# Mutating a minibinder against aspartate 1-decarboxylase

The target, bacterial aspartate 1-decarboxylase: MLCTLLKAKLHHLRVTQADKEYEGSLTIDEDLMDAVGILNYEKLLVANLDNGNRFETYAIKGPRGSGVACLNGAAAYKGTVGDRLIVMIWCQLDETQRAGHHPKVVRLDERNRIVASAV

The 75-residue starting minibinder: GPLTPAERRELRRIQATIIDRMEDYGFDAPSLAEAVKRSRDTVDWYAKKHPKMKADLDEMFREQAPNLAEVRAQR

The two are predicted to dock like this:
Amino acid sequence: MLCTLLKAKLHHLRVTQADKEYEGSLTIDEDLMDAVGILNYEKLLVANLDNGNRFETYAIKGPRGSGVACLNGAAAYKGTVGDRLIVMIWCQLDETQRAGHHPKVVRLDERNRIVASAV
Amino acid sequence: GPLTPAERRELRRIQATIIDRMEDYGFDAPSLAEAVKRSRDTVDWYAKKHPKMKADLDEMFREQAPNLAEVRAQR
């Protein structure tokens, strides 16, 4: 039996752009995606700490080191520039894999730079 | 066409953001060539999102790119 567990999250990803005229997605600085293991086009669960919205979308790569977090299309109605997001990805593990599982948690500062690492 | 006042404010915000990141690239990149590449990629991304601002962003890049070597000399 597979359990769905938190694989990784970006904590306090600040929205830097919102673009209602683009296909629905969340553009994320590729260095941040690599730090948590988010793949291009991977399904995301997103929580907005500043307005309480929760929504699903997918990731697309932004310029490395840019700190870009852009809400595109329908996602642009779920937040505004400056909002703090929690971005989560999930994995499915069998019961034998569960005991060794440790999710990656990466915390970000106000410029979307990494300031903490997960245990 | 010309930028509205709101678009001009947004341009100034984007320019300031890019300049801050270019300083980080100058400091953090493994080479000057990589710092220039990261800077160009970032400018190009914003220009695609804001086509009316492309010329202003390209000009800003040309004005700021020489500072990358200076930032690297200070690290």

The site combines strand residues, including Gln17, Asp19 and Asn72, with loops carrying Thr16, Pro63 through Val68, and Arg111 through Arg113. The binder's first helix mainly meets the loops, while its second reaches the strands. Every verdict on binding here comes from a computed assessment of a modelled structure, so nothing is measured.

## Round 1: D20W

D20W makes a much poorer predicted binder than the start. Binder Asp20, in helix 1, only grazes target Arg111, yet the tryptophan variant cannot be placed with confidence. Lost negative charge near an arginine could be responsible, as could added bulk, but so slight a contact does not settle it.

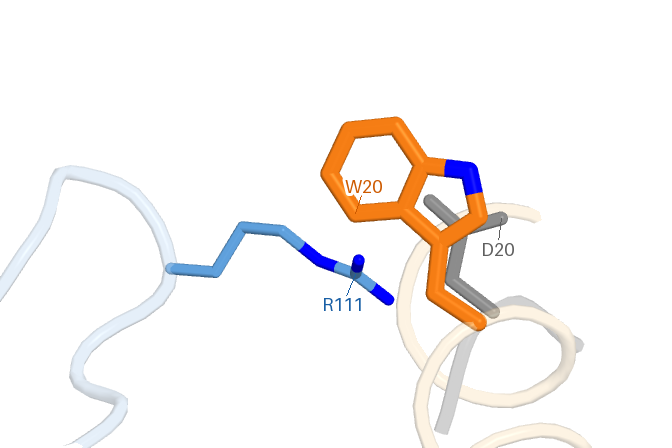
D20W beside target Arg111, with the old side chain gray, the new one orange and target residues blue. Here and below, any dashes link polar atoms that lie close in one sampled model; the text counts only contacts that most of the models share.

## Round 2: Y46T and K49R

With Y46T and K49R in helix 2, predicted affinity falls. Binder Tyr46 originally rests against target Gln17 and Val68, while Lys49 forms a salt bridge with target Asp19 and a hydrogen bond with Asn72. No reliable pose emerges for the variant. Threonine may be too short to replace the ring, though this round cannot separate the mutations.

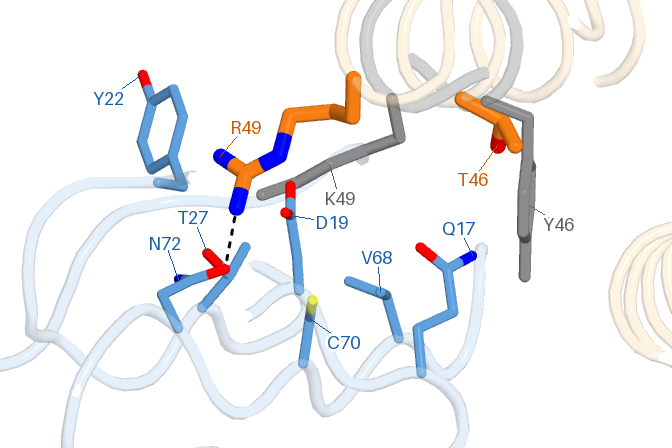
Y46T and K49R with target Gln17, Asp19, Val68 and Asn72.

## Round 3: R21Q and W45Y

R21Q with W45Y is inferior by the score. In the start, Arg21 on binder helix 1 hydrogen-bonds to the backbone of target Ser66 and Arg111, and Trp45 on helix 2 covers target Gln17, Thr27, Pro63, Val68 and Cys70. The variant's placement is uncertain. Both replacements are smaller, so lost reach, lost packing or both could matter.

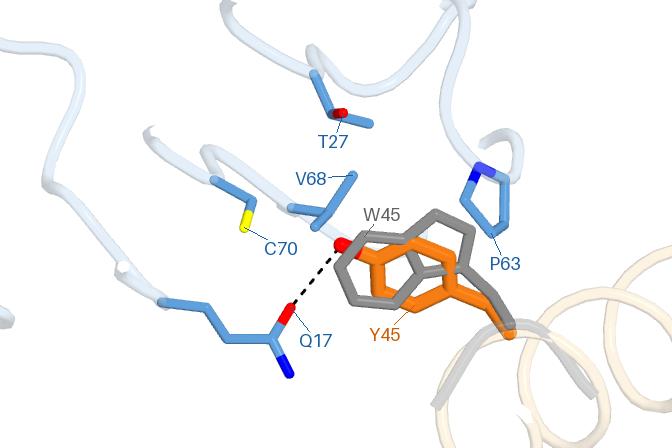
W45Y among target Gln17, Thr27, Pro63, Val68 and Cys70.

## Round 4: R21D and D28Q

Combining R21D and D28Q brings a large predicted loss. An aspartate side chain cannot donate the hydrogen bonds of binder Arg21, and neutral glutamine cannot reproduce the salt bridge from binder Asp28 to target Arg113. Without a trustworthy pose, these are only plausible causes. The start remains the current lead.

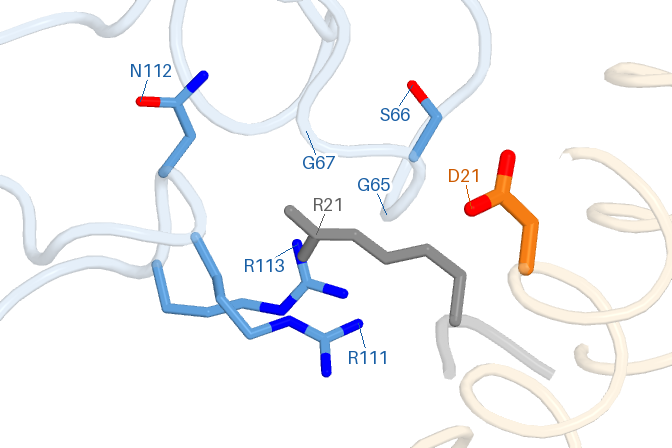
R21D near target Gly65, Ser66 and Arg111.

## Round 5: D24I and D28E

Predicted affinity rises with D24I and D28E, and both enter the current lead. On binder helix 1, Asp24 forms salt bridges with target Arg111 and Arg113, whereas Ile24 packs against both. Binder Glu28 preserves the bridge to Arg113. Arginine has a hydrocarbon stem as well as a charged tip, which may explain why a nonpolar residue and a longer acid suit this patch together.

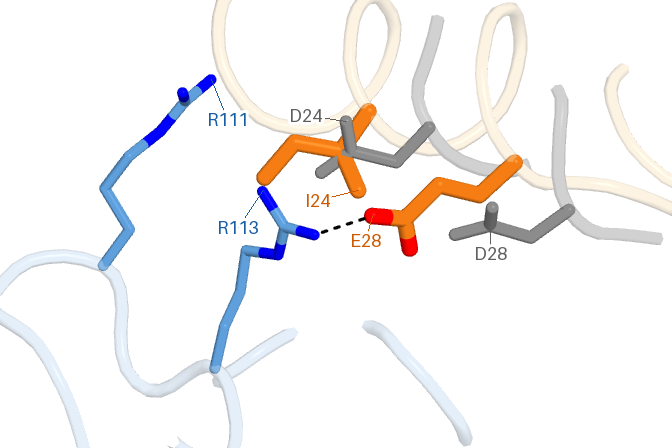
D24I and D28E alongside target Arg111 and Arg113.

## Round 6: E23Y and I24F

E23Y plus I24F yields a far poorer predicted binder. Binder Phe24 keeps contact with target Arg113 but loses Arg111, and Tyr23 finds no lasting partner where Glu23 brushed Arg111. A rigid ring may fit these arginines less well than isoleucine, although the removed acid could also contribute.

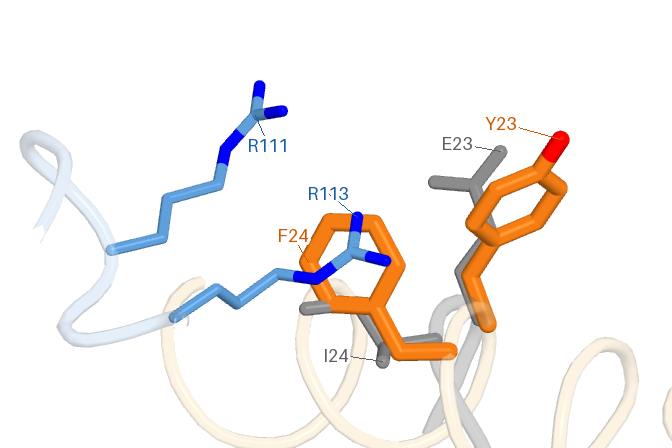
E23Y and I24F with target Arg111 and Arg113.

## Round 7: K49R

K49R alone delivers a predicted gain and is carried forward. Binder Arg49 retains lysine's links to target Asp19 and Asn72 and adds packing against Tyr22, probably helped by its broad, flat guanidinium group. This points to Y46T as the liability in round 2, although the background has since changed.

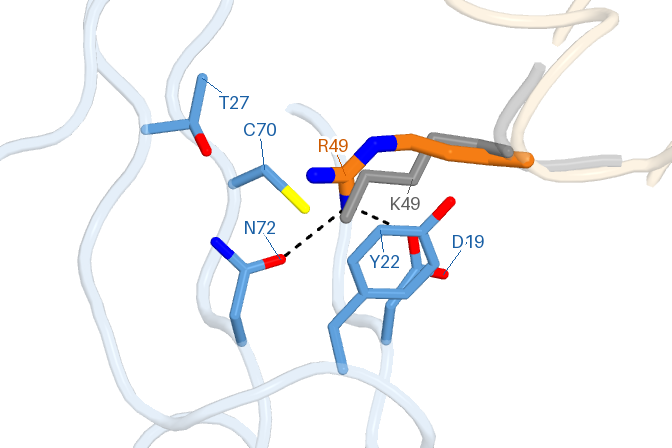
K49R facing target Asp19, Tyr22 and Asn72.

## Round 8: T17L and Y25I

The T17L and Y25I variant is far superior by the score and becomes the current lead. In helix 1, binder Leu17 settles against target Thr16, where Thr17 had no stable contact. Binder Ile25 still meets target Gly65 but gives up tyrosine's hydrogen bonds to the Gly65 and Ser66 backbone.

Helix 2 gains contacts too: binder Arg38 pairs with target Asp31, binder Thr42 meets target Ser66, and binder Tyr46 hydrogen-bonds to target Thr16. A backbone hydrogen bond between binder Asp20 and target Arg111 disappears. Together, the mutations may let both helices seat better.

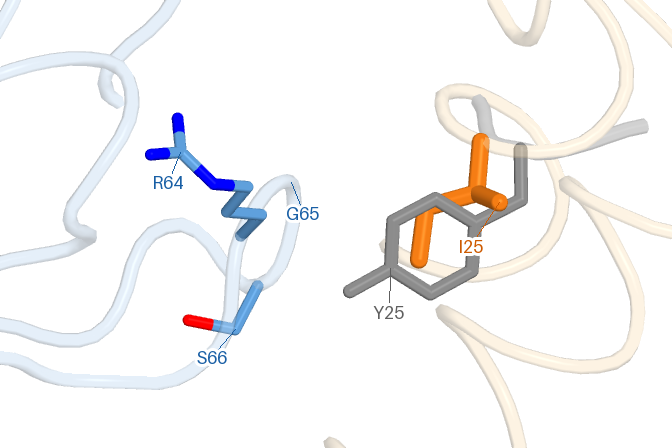
Y25I beside target Arg64, Gly65 and Ser66.

## Round 9: E10N and R21L

E10N and R21L lower predicted affinity. In the current lead, binder Arg21 hydrogen-bonds to the backbone of target Gly65, Ser66 and Arg111; leucine merely touches Ser66. Binder Ile25 also loses target Gly65, and binder Tyr46 loses target Gln17. Asn10 in helix 1 forfeits only a marginal contact with that glutamine, so R21L is the likelier cause.

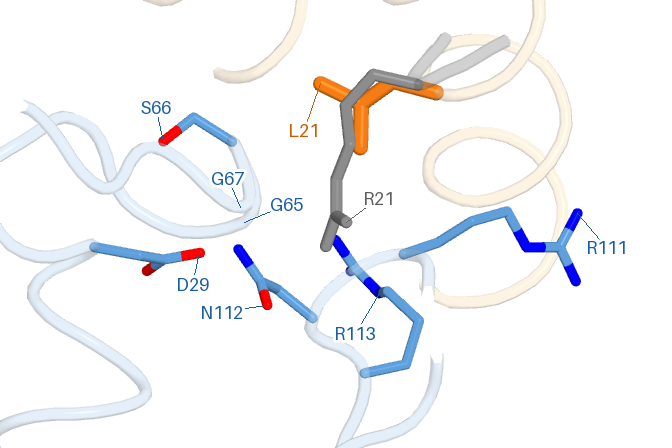
R21L with target Gly65, Ser66, Gly67 and Arg111.

## Round 10: R49W

R49W produces a predicted loss. Binder Trp49 lies against target Asp19 and Tyr22, but the Asp19 salt bridge and Asn72 hydrogen bond are gone. A flat surface alone apparently cannot replace arginine's charge and hydrogen bonding.

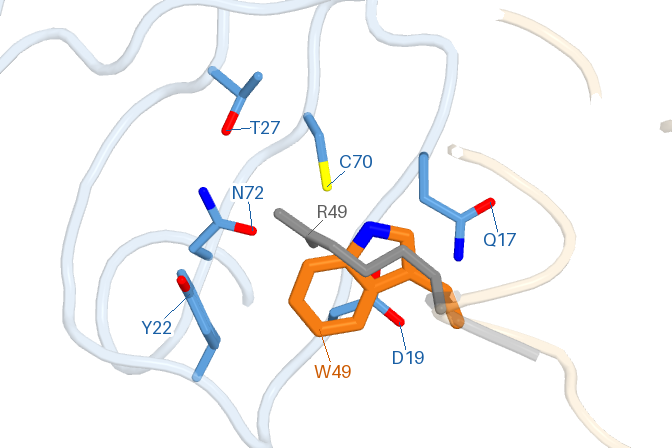
R49W near target Asp19, Tyr22 and Asn72.

## Round 11: R13E and R21T

Predicted affinity falls sharply with R13E and R21T. Binder Arg13, in helix 1, hydrogen-bonds to target Gln17 and the Thr16 backbone and leans on Val81; glutamate sustains none of this. Binder Thr21 keeps only packing against target Ser66, and binder Tyr46 loses its bond to target Thr16. Removing two long donors probably loosens the helix at separate points.

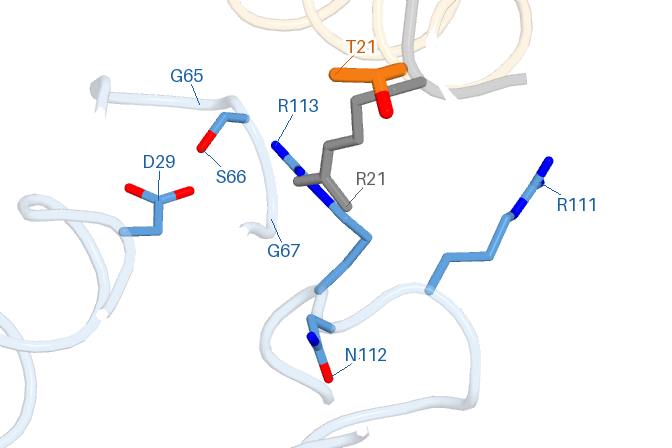
R21T alongside target Gly65, Ser66, Gly67 and Arg111.

## Round 12: L17Q and R21E

L17Q paired with R21E is far inferior by the score. The binder's new glutamine scarcely reaches target Thr16, where leucine packed, and binder Glu21 touches target Ser66 without arginine's backbone bonds. Binder Tyr46 also loses target Thr16, Gln17 and Val68, suggesting that the disturbance spreads to helix 2.

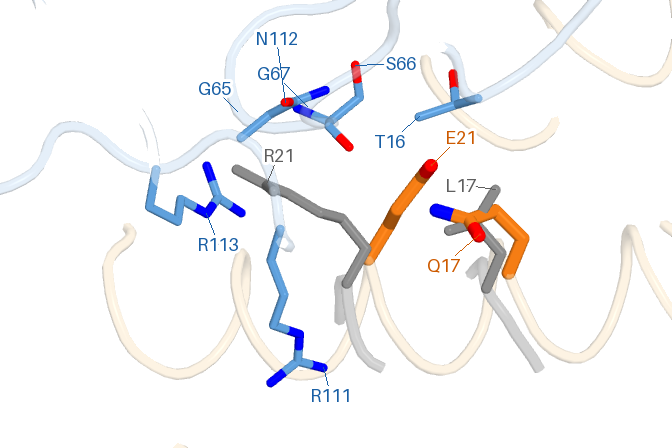
L17Q and R21E with target Thr16, Ser66 and Arg111.

## Round 13: D41S and Y46F

D41S and Y46F give a poorer predicted binder. Binder position 41, in helix 2, skims target Pro63 with either side chain. Binder Phe46 keeps the packing against target Gln17 and Val68 but loses the hydrogen bond to Thr16. The missing hydroxyl is the natural suspect, though it is not tested alone.

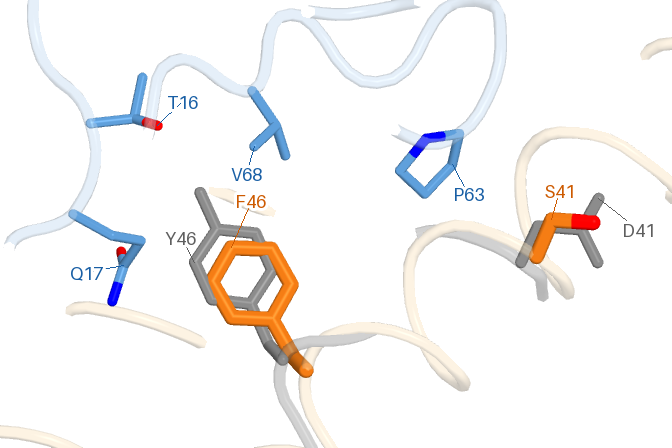
D41S and Y46F among target Thr16, Gln17, Pro63 and Val68.

## Round 14: E10L and T42H

A predicted loss follows E10L and T42H. Binder Leu10 drops glutamate's faint contact with target Gln17. Binder His42 meets target Ser66 as threonine does, but Tyr46, one turn along, loses target Thr16 and Val68. The larger histidine may nudge helix 2 out of place.

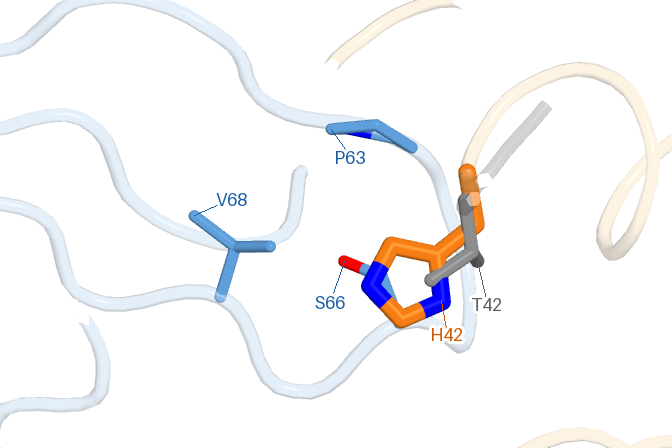
T42H beside target Pro63, Ser66 and Val68.

## Round 15: I14H and I25H

I14H together with I25H sends predicted affinity steeply down. Local contacts explain little: on helix 1, binder His14 still grazes target Gln17, and binder His25 still meets target Gly65.

Elsewhere, binder Arg38 loses target Asp31, and binder Tyr46 loses target Thr16 and Val68. New hydrogen bonds, from binder Tyr46 to target Gln17 and binder Arg49 to target Thr27, apparently do not compensate. The polar rings may alter how the helices sit.

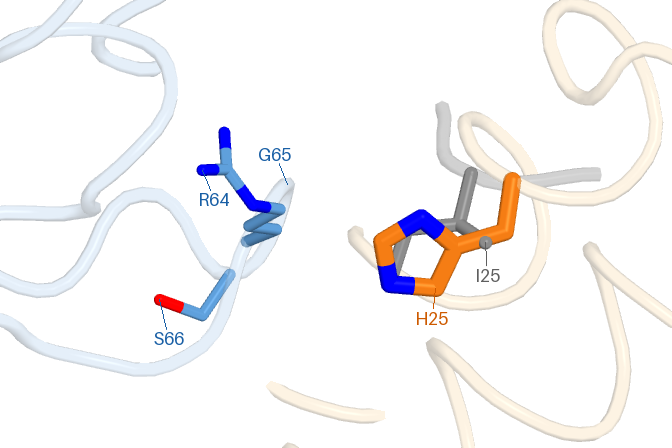
I25H near target Arg64, Gly65 and Ser66.

## Round 16: L17A and E28H

With L17A and E28H, the design is a poorer predicted binder. Binder Ala17 loses leucine's hold on target Thr16, and binder Tyr46 loses target Thr16, Gln17 and Val68. Binder His28 makes no persistent contact, but Glu28 only brushes target Arg113 in the current lead, so shortening the leucine may matter more.

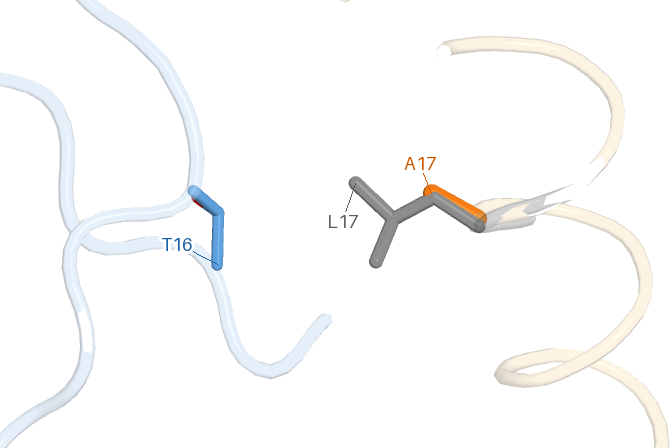
L17A opposite target Thr16.

## The resulting design

The best design is the one from round 8, carrying T17L, D24I, Y25I, D28E and K49R. It is a far better predicted binder than the start, with a confidently modelled interface.

Its sequence: GPLTPAERRELRRIQALIIDRMEIIGFEAPSLAEAVKRSRDTVDWYAKRHPKMKADLDEMFREQAPNLAEVRAQR

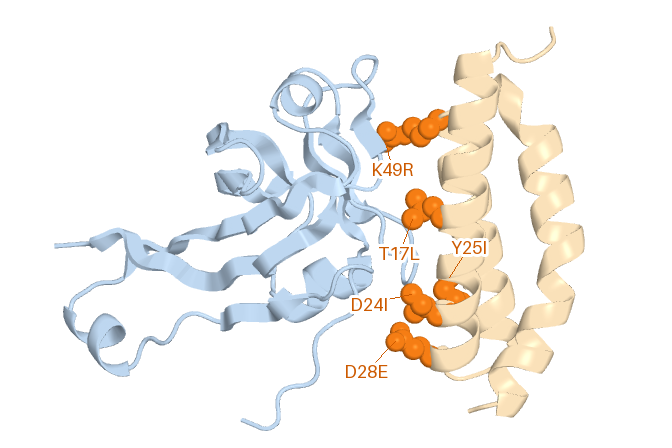
The final complex, with the target pale blue, the binder pale orange and side chains that differ from the start as orange spheres.

## What this target wants

On binder helix 1, the predictions favor long hydrogen-bond donors, Arg13 and Arg21, that reach the target's loop backbones. They also favor aliphatic side chains: Leu17 against target Thr16, Ile24 against target Arg111 and Arg113, and Ile25 against target Gly65. Binder Asp20 supplies a countercharge for Arg111.

On binder helix 2, the preferred design keeps the broad ring of Trp45, the ring and hydroxyl of Tyr46, and a compact Thr42. Binder Arg38 and Arg49 pair with target Asp31 and Asp19 respectively, and His50 in the following loop hydrogen-bonds to target Gln17.

The predictions disfavor replacing binder Arg21, putting tryptophan at 20 or 49, making 17 small or polar, and introducing phenylalanine at 24 or histidine at 25 or 42. Only positions 20 and 49 are tested singly, so the other preferences are inferred from paired mutations and modelled contacts.